The target is a bacterial D,D-heptose 1,7-bisphosphate phosphatase.

Target sequence: MSANDKNRAVFLDRDKTVIEDPGYINDPDLIHLLPRAGEAVKMLNAAGYLVVIVTNQSGVARGLVTEDRLTEIHQRLRDELGARGAKVDAIYYCPFHPEGVIEEYTRVSEMRKPQPGMLLQAAGEMNIDLTQSWMIGDSAIDVEAGQRAGCRTIRLAPSEEALEEPKADMVAPDLYAAAMLVLKQ

Starting binder sequence: SELERLLNEIDPEDRYEVRSFFAVFAHDRRKGTLDPEAFGELFARFLGTRKKLTEDQKRRFMAELDELSQ

Here is the predicted structure of the unmutated complex.
């Protein structure tokens, strides 16, 4: 396998990017896709991008959700996308937080955004060329994680006004619009 | 309400976290999966990690949760 055979990926935050964010999600019944998120993922699938979710899940460190429960939650997310003909190729999450409650999850971790660890791990496991890949998320930590990993970045925001640093390569109001920008490049 | 007044007294980051705990409480109660005593213990431990909250604020948040458990 040569370097020229590498995959391209779109890395996505989970909450406020693919699904609604009601706070800590500890129940599959709280999974609700954002408008047109399924269409967006389906378009990226059809264009040959790997679609990879990378999400901080400090609820595990807070004791509000277990990793076994996250497996159920993420299966529901895959099912909701599947009902719309879309799929994610992998889901990476960081259960750690330096100020957690559960001792085994209370630590500093290179997997926790804005550190790039989850993106780097996915790249190694799925043979991804990060320089031909994108990170899309609704917060500055997503943009920073993407930049540190060497990805191009899109910040999700209702407008470009007064967005905090670091500045993303592009801004879009939602995942559907962001997918359109990716496909035009 | 007293909970809203307490939330407005604290740093926005802590406010988001505390709101999220109360949201989980309410959800689990509606689903019939809430163990109020275990949840209260967990919330007390979480509050103990928050360095910006005063002991009075922590006590008042615990009282609000205890009231909702009634």
């Amino acid at each position: 396998m040569s370097a020229n055979d590498k995959n391209r990926a779109v890395f996505l935050d989970r909450d406020k990017t693919v699904i609604e964010d009601p706070g800590y999600i500890n129940d599959p019944d709280l999974i609700h896709l954002l408008p047109r998120a399924g269409e967006a993922v389906k378009m990226l699938n059809a264009a040959g991008y790997l679609v990879v979710i990378v999400t901080n899940q400090s609820g595990v460190a807070r004791g509000l959700v277990t990793e076994d429960r996250l497996t159920e939650i993420h299966q529901r997310l895959r099912d909701e996308l599947g009902a719309r003909g879309a799929k994610v190729d992998a889901i990476y999450y960081c259960p750690f937080h330096p100020e957690g409650v559960i001792e085994e999850y209370t630590r500093v971790s290179e997997m926790r955004k804005p550190q790039p660890g989850m993106l780097l791990q996915a790249a190694g496991e799925m043979n991804i060329d990060l320089t031909q890949s994108w990170m899309i998320g609704d917060s500055a930590i997503d943009v920073e994680a993407g930049q540190r990993a060497g990805c191009r970045t899109i910040r999700l925001a209702p407008s470009e006004e007064a967005l905090e640093e670091p500045k993303a390569d592009m801004v879009a109001p939602d995942l559907y619009a962001a997918a359109m920008l990716v496909l035009k490049q | 309400s007293e909970l809203e007044r307490l939330l407005n007294e604290i740093d926005p980051e802590d406010r988001y976290e505390v709101r999220s705990f109360f949201a989980v409480f309410a959800h689990d109660r509606r689903k019939g999966t809430l163990d109020p005593e275990a949840f209260g213990e967990l919330f007390a431990r979480f509050l103990g990690t928050r360095k910006k909250l005063t002991e009075d604020q922590k006590r008042r948040f615990m009282a609000e949760l205890d009231e909702l458990s009634q």

All structures, and all verdicts on whether binding rose, fell or held, were computed rather than measured.

## Candidate 1: F21E + F46T

Binder Phe21, in helix 2, lay against target Tyr24, Arg62 and Leu64, and Phe46, in helix 3, against Arg62. The thing to know about this pair is that it greatly weakened the predicted interaction. No reliable bound structure emerged. Trading two rings for a charge and a small polar group probably removed too much nonpolar surface.

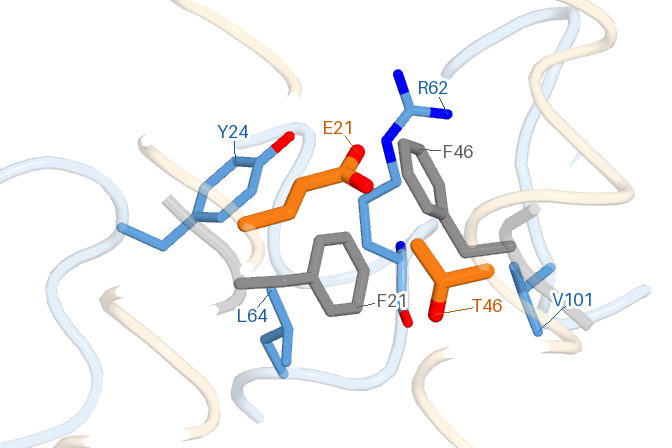
F21E + F46T overlaid on the earlier pose near target Tyr24, Arg62, Leu64 and Val101, with old side chains gray, new ones orange and target residues blue. Only one of the repeated predictions is pictured each time, with dashes for its possible hydrogen bonds; the text goes by what most predictions agree on, which may be fewer bonds.

## Candidate 2: F46L + R50W

Binder Phe46 rested on target Arg62, while Arg50, in a loop, sat near that like charge and formed a salt bridge with target Glu99. With these replacements, the binder was predicted to hold the target far less firmly. The complex could not be modelled with confidence. Losing the flat ring or adding a bulky one at a polar site could each have been responsible.

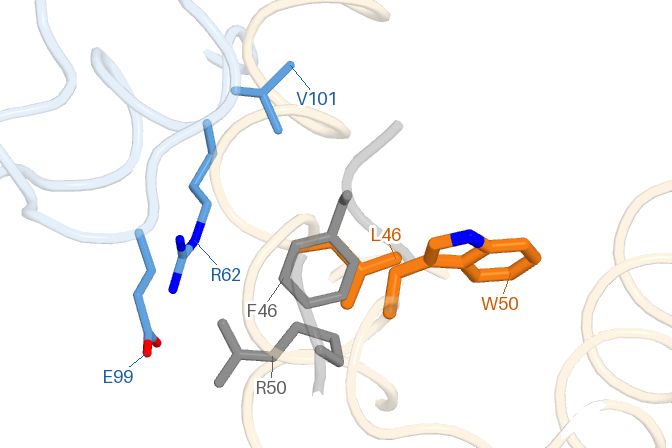
F46L + R50W overlaid on the earlier pose near target Arg62, Glu99 and Val101.

## Candidate 3: F21W + A23L

In binder helix 2, Phe21 touched target Tyr24, Arg62 and Leu64, and Ala23 grazed Pro22. The computed summary for this pair: a large setback. There was no dependable pose. Both side chains grew, so crowding was plausible, although neither could be singled out.

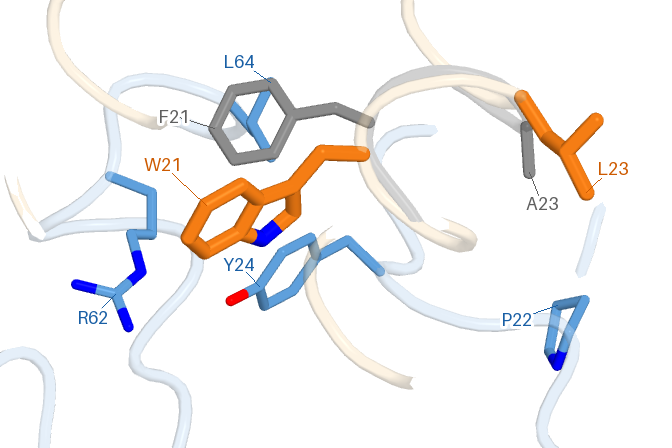
F21W + A23L overlaid on the earlier pose near target Pro22, Tyr24, Arg62 and Leu64.

## Candidate 4: K31F + L42Y

Binder Lys31, in helix 2, formed salt bridges with target Asp27 and Asp29, and Leu42, in helix 3, lay against target Gly63. With both replaced, binding was expected to be much poorer. The binder's placement became uncertain. Phenylalanine could not pair with the aspartates, and tyrosine may have been too large beside Gly63.

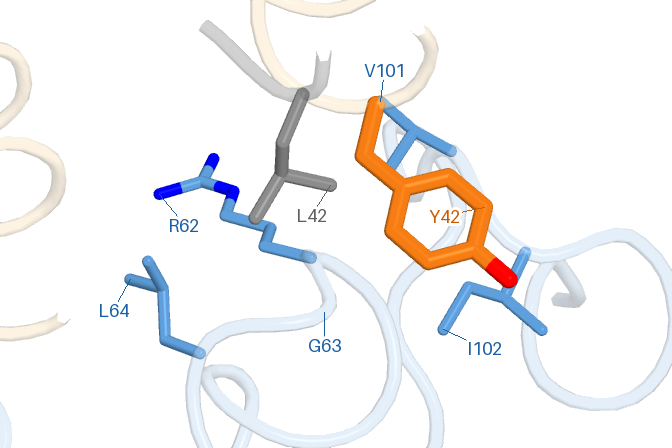
L42Y near target Arg62, Gly63, Leu64, Val101 and Ile102.

## Candidate 5: T33R

Thr33, in a binder loop, had no consistent contact with the target. The thing to know about T33R is that it strengthened the predicted interaction. Arg33 formed a salt bridge with target Asp27, and adding positive charge to this acidic patch apparently outweighed the nearness of target Arg69. This became the running best.

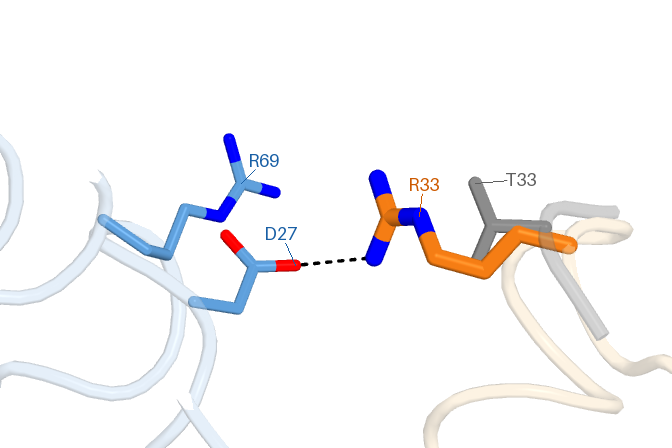
T33R near target Asp27 and Arg69.

## Candidate 6: F21M + R33N

Binder Phe21 touched target Tyr24, Arg62 and Leu64, and Arg33 paired with Asp27. With this pair, the modelled binder held the target less firmly than the running best. Met21 still reached Tyr24 and Leu64 but not Arg62, and Asn33 made no lasting contact. Giving up the recently added charge probably contributed, and losing the ring may have too.

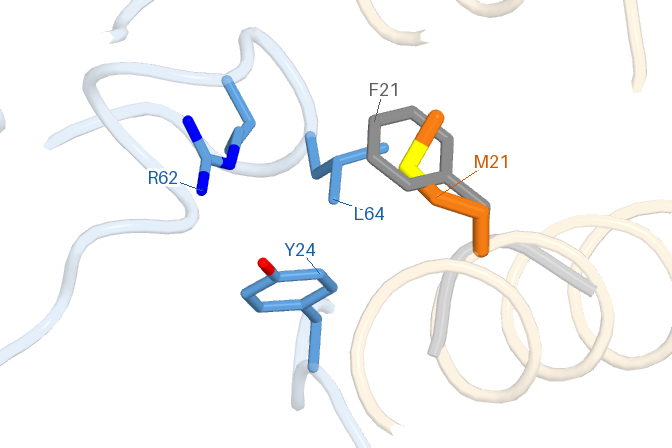
F21M near target Tyr24, Arg62 and Leu64.

## Candidate 7: A23R + L68R

Binder Ala23 only brushed target Pro22, and Leu68, in helix 4, had no steady target contact. The computed summary for this pair: an improvement. Arg23 lay along Pro22 and hydrogen-bonded to its backbone, although binder Val24 lost contact with target Tyr24. Arg68 stayed out of the interface, making Arg23 the likelier contributor, but it was not tested alone. Both replacements joined T33R in the running best.

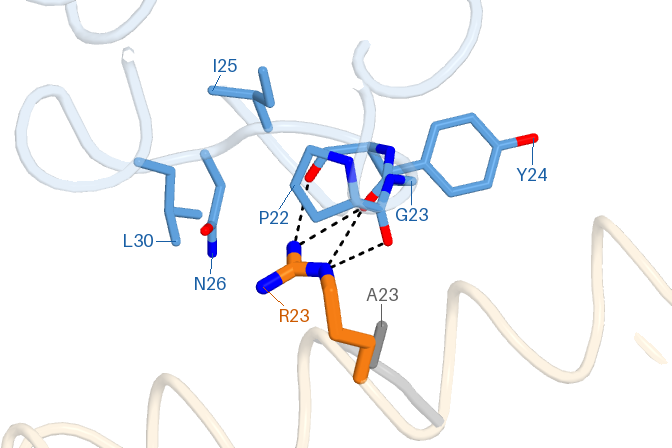
A23R near target Pro22, Gly23, Tyr24, Ile25, Asn26 and Leu30.

## Candidate 8: E17T + F46I

Binder Glu17, in helix 2, hydrogen-bonded to and leaned on target Tyr24 and formed a salt bridge with Arg62, which binder Phe46 also touched. With both replaced, binding was expected to be poorer. Thr17 hardly reached either target residue. Ile46 kept Arg62 and added target Val101, and binder Leu42 gained target Leu64. These additions apparently did not make up for losing Glu17's interactions, the ring at 46, or both.

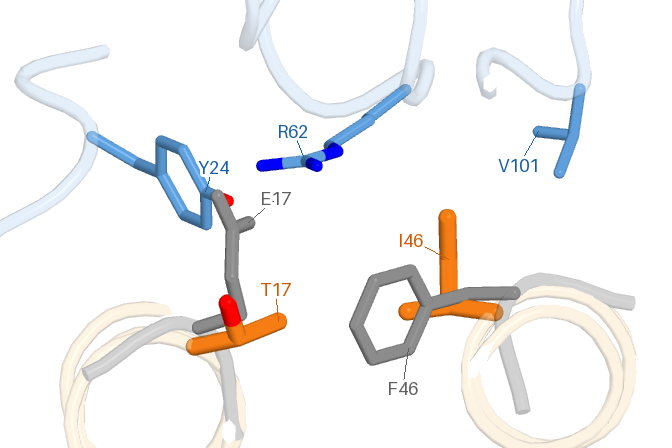
E17T + F46I near target Tyr24, Arg62 and Val101.

## Candidate 9: Y16F + F21A

Binder Tyr16, in helix 2, hydrogen-bonded to target Asp21, and Phe21 covered target Tyr24, Arg62 and Leu64. The thing to know about this pair is that it sharply weakened the predicted interaction. Phe16, lacking the hydroxyl, lay against target Gly23 instead, and Ala21 had no stable contact. Binder Arg50 also lost its bridge to target Glu99. Removing a polar anchor and a large nonpolar group together probably loosened the fit.

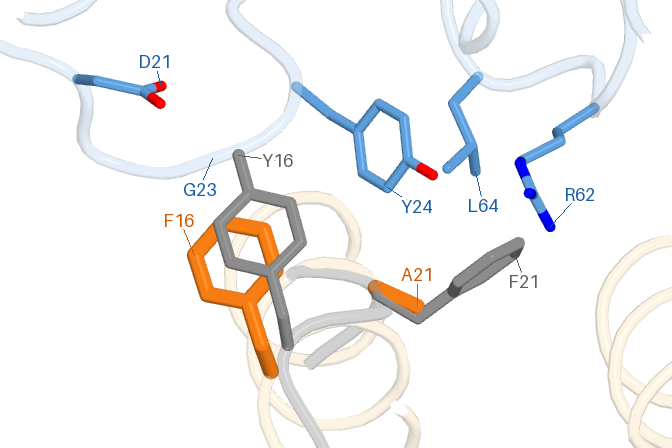
Y16F + F21A near target Asp21, Gly23, Tyr24, Arg62 and Leu64.

## Candidate 10: E17T + S20G

Binder Glu17 engaged target Tyr24 and Arg62, while Ser20, a helical turn away, rested on target Gly23 and Tyr24. With these replacements, the binder was predicted to hold the target more firmly. Thr17 gave up the salt bridge but hydrogen-bonded to Tyr24 and pressed against both Tyr24 and Arg62, while Gly20 only skimmed Tyr24. Binder Tyr16 gained contact with Tyr24 as Phe21 lost it, and binder Arg23 added a hydrogen bond to target Asn26.

Removing the serine side chain may have let helix 2 settle closer to the target loop. Since E17T had also appeared in a setback, its value probably depended on the accompanying replacement. Both were carried into the running best.

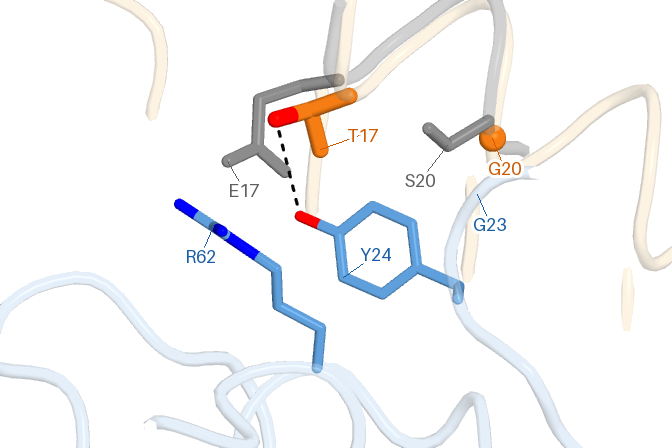
E17T + S20G near target Gly23, Tyr24 and Arg62.

## Candidate 11: R33E + F46Y

Binder Arg33 paired with target Asp27 near Arg69, and Phe46 lay on target Arg62. The computed summary for this pair: a major setback. No trustworthy complex was obtained. Glutamate was probably repelled by Asp27, and the added hydroxyl at 46 may also have fitted badly.

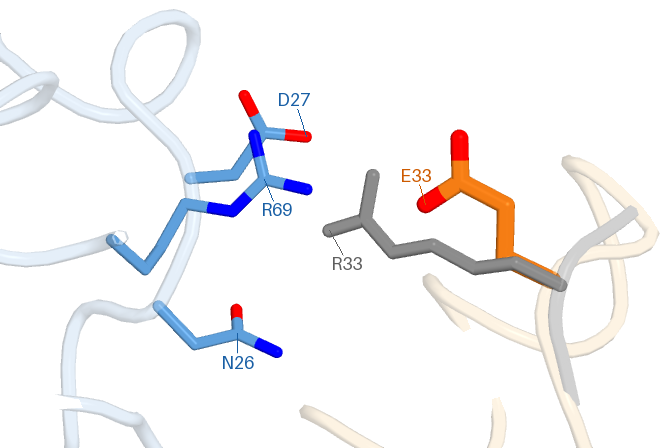
R33E overlaid on the earlier pose near target Asn26, Asp27 and Arg69.

## Candidate 12: R45D

Binder Arg45, in helix 3, lay against target Val101 and hydrogen-bonded to its backbone. With R45D, binding was expected to be far poorer. This replacement alone left no convincing pose. Aspartate is short and cannot donate that hydrogen bond, and its charge may have been unwelcome on a target loop that also carries Glu99.

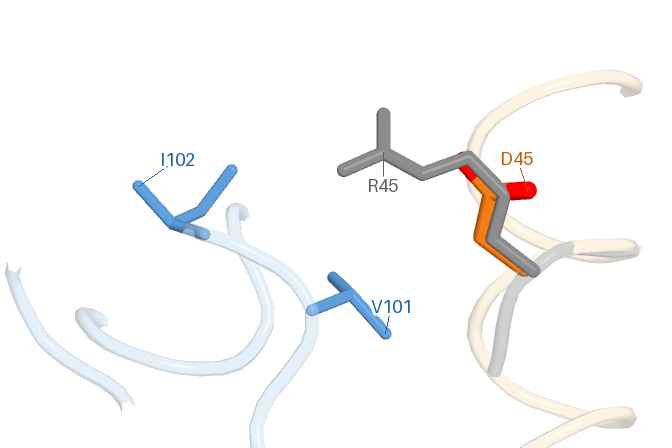
R45D overlaid on the earlier pose near target Val101 and Ile102.

## Candidate 13: R50Q

Binder Arg50 formed a salt bridge with target Glu99 while sitting close to target Arg62. The thing to know about R50Q is that it left the predicted interaction about the same. Gln50 made only glancing contact with either, while binder Tyr16 picked up target Gly23 and binder Phe21 picked up Arg62. Losing an attraction and a repulsion together may have balanced out. The running best kept Arg50.

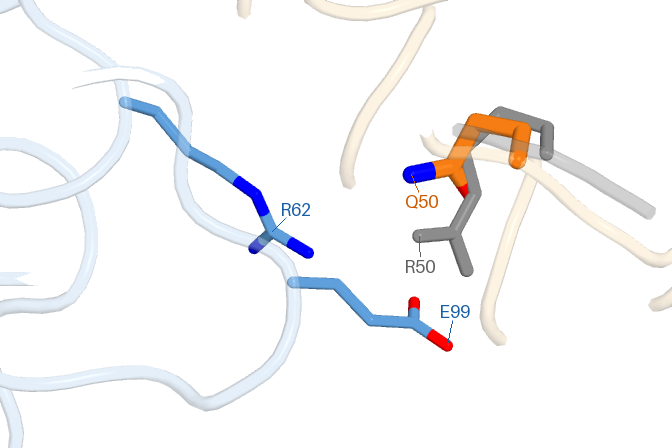
R50Q near target Arg62 and Glu99.

## Candidate 14: R33K

Binder Arg33 bridged to target Asp27, with target Arg69 nearby. With R33K, the modelled binder held the target about as firmly. Lys33 remained near Arg69 but lacked the bridge, suggesting that positive charge in this area mattered more than that particular pairing. Arg33 was retained.

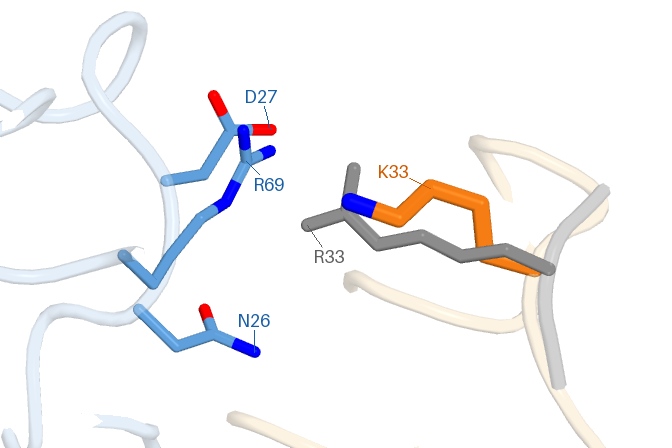
R33K near target Asn26, Asp27 and Arg69.

## Candidate 15: R50K

Binder Arg50 again started out paired with target Glu99 and close to Arg62. The computed summary for R50K: a neutral change. Lys50 reproduced both the bridge and the like-charge approach. Together with the glutamine result, this suggested a site tolerant of flexible polar side chains. The running best was unchanged.

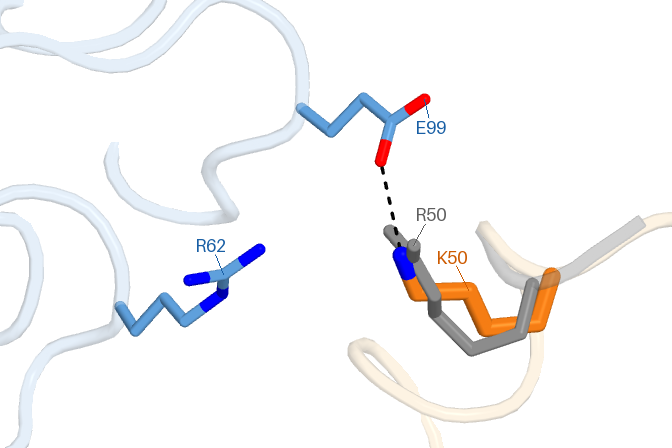
R50K near target Arg62 and Glu99.

## Candidate 16: D28E + L42F

Binder Asp28, in helix 2, hydrogen-bonded to target Asn26, and Leu42 rested on target Gly63. With both replaced, binding was expected to be poorer. Glu28 kept the hydrogen bond, Phe42 reached target Val101 and Ile102 as well as Gly63, and binder Val24 gained target Asn26. However, binder Lys31 lost its bridge to target Asp27, and binder Phe46 came off target Arg62. The larger side chains may have displaced these useful neighbors.

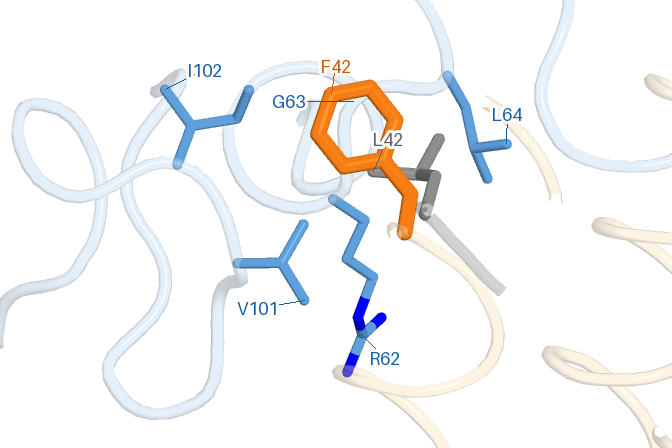
L42F near target Arg62, Gly63, Leu64, Val101 and Ile102.

## What the predictions favored

The best design was candidate 10, carrying E17T + S20G + A23R + T33R + L68R. Its interface was modelled with confidence, and its predicted binding was far better than that of the starting binder.

Final binder sequence: SELERLLNEIDPEDRYTVRGFFRVFAHDRRKGRLDPEAFGELFARFLGTRKKLTEDQKRRFMAELDERSQ

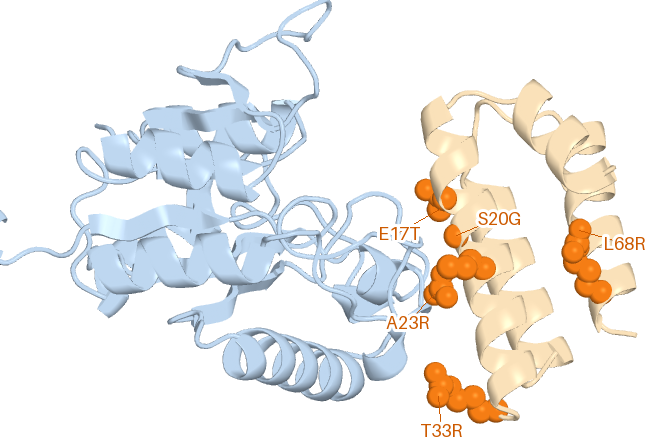
The final complex, with the target pale blue, the binder pale orange and side chains that differ from the start as orange spheres.

Along the target loop from Asp21 to Asn26, the predictions favored hydrogen-bonding side chains on helix 2: Tyr16 to Asp21, Thr17 to Tyr24, Asp28 to Asn26, and Arg23 to both Asn26 and the backbone of Pro22, Gly23 and Tyr24. Thr17 was favored in combination with Gly20. Around target Asp27 and Asp29, they favored positive charge, from Lys31 and either arginine or lysine at 33, with binder His27 also engaging target Asp27 and Leu30.

Target Arg62, Gly63 and Leu64 were best met by nonpolar side chains: binder Phe21, Val24 and Phe39 on Leu64, Leu42 on Gly63, and Phe46 on Arg62. Binder Arg45, against target Val101, supplied a long hydrogen-bond donor, while position 50 accepted arginine, lysine or glutamine.

The clearest thing to avoid was aspartate at binder position 45. The predictions also went against every candidate that replaced Phe21 or Phe46, put an aromatic ring at 42, or removed the positive charge at 31 or 33, although each of these carried two replacements, so the individual costs remained uncertain.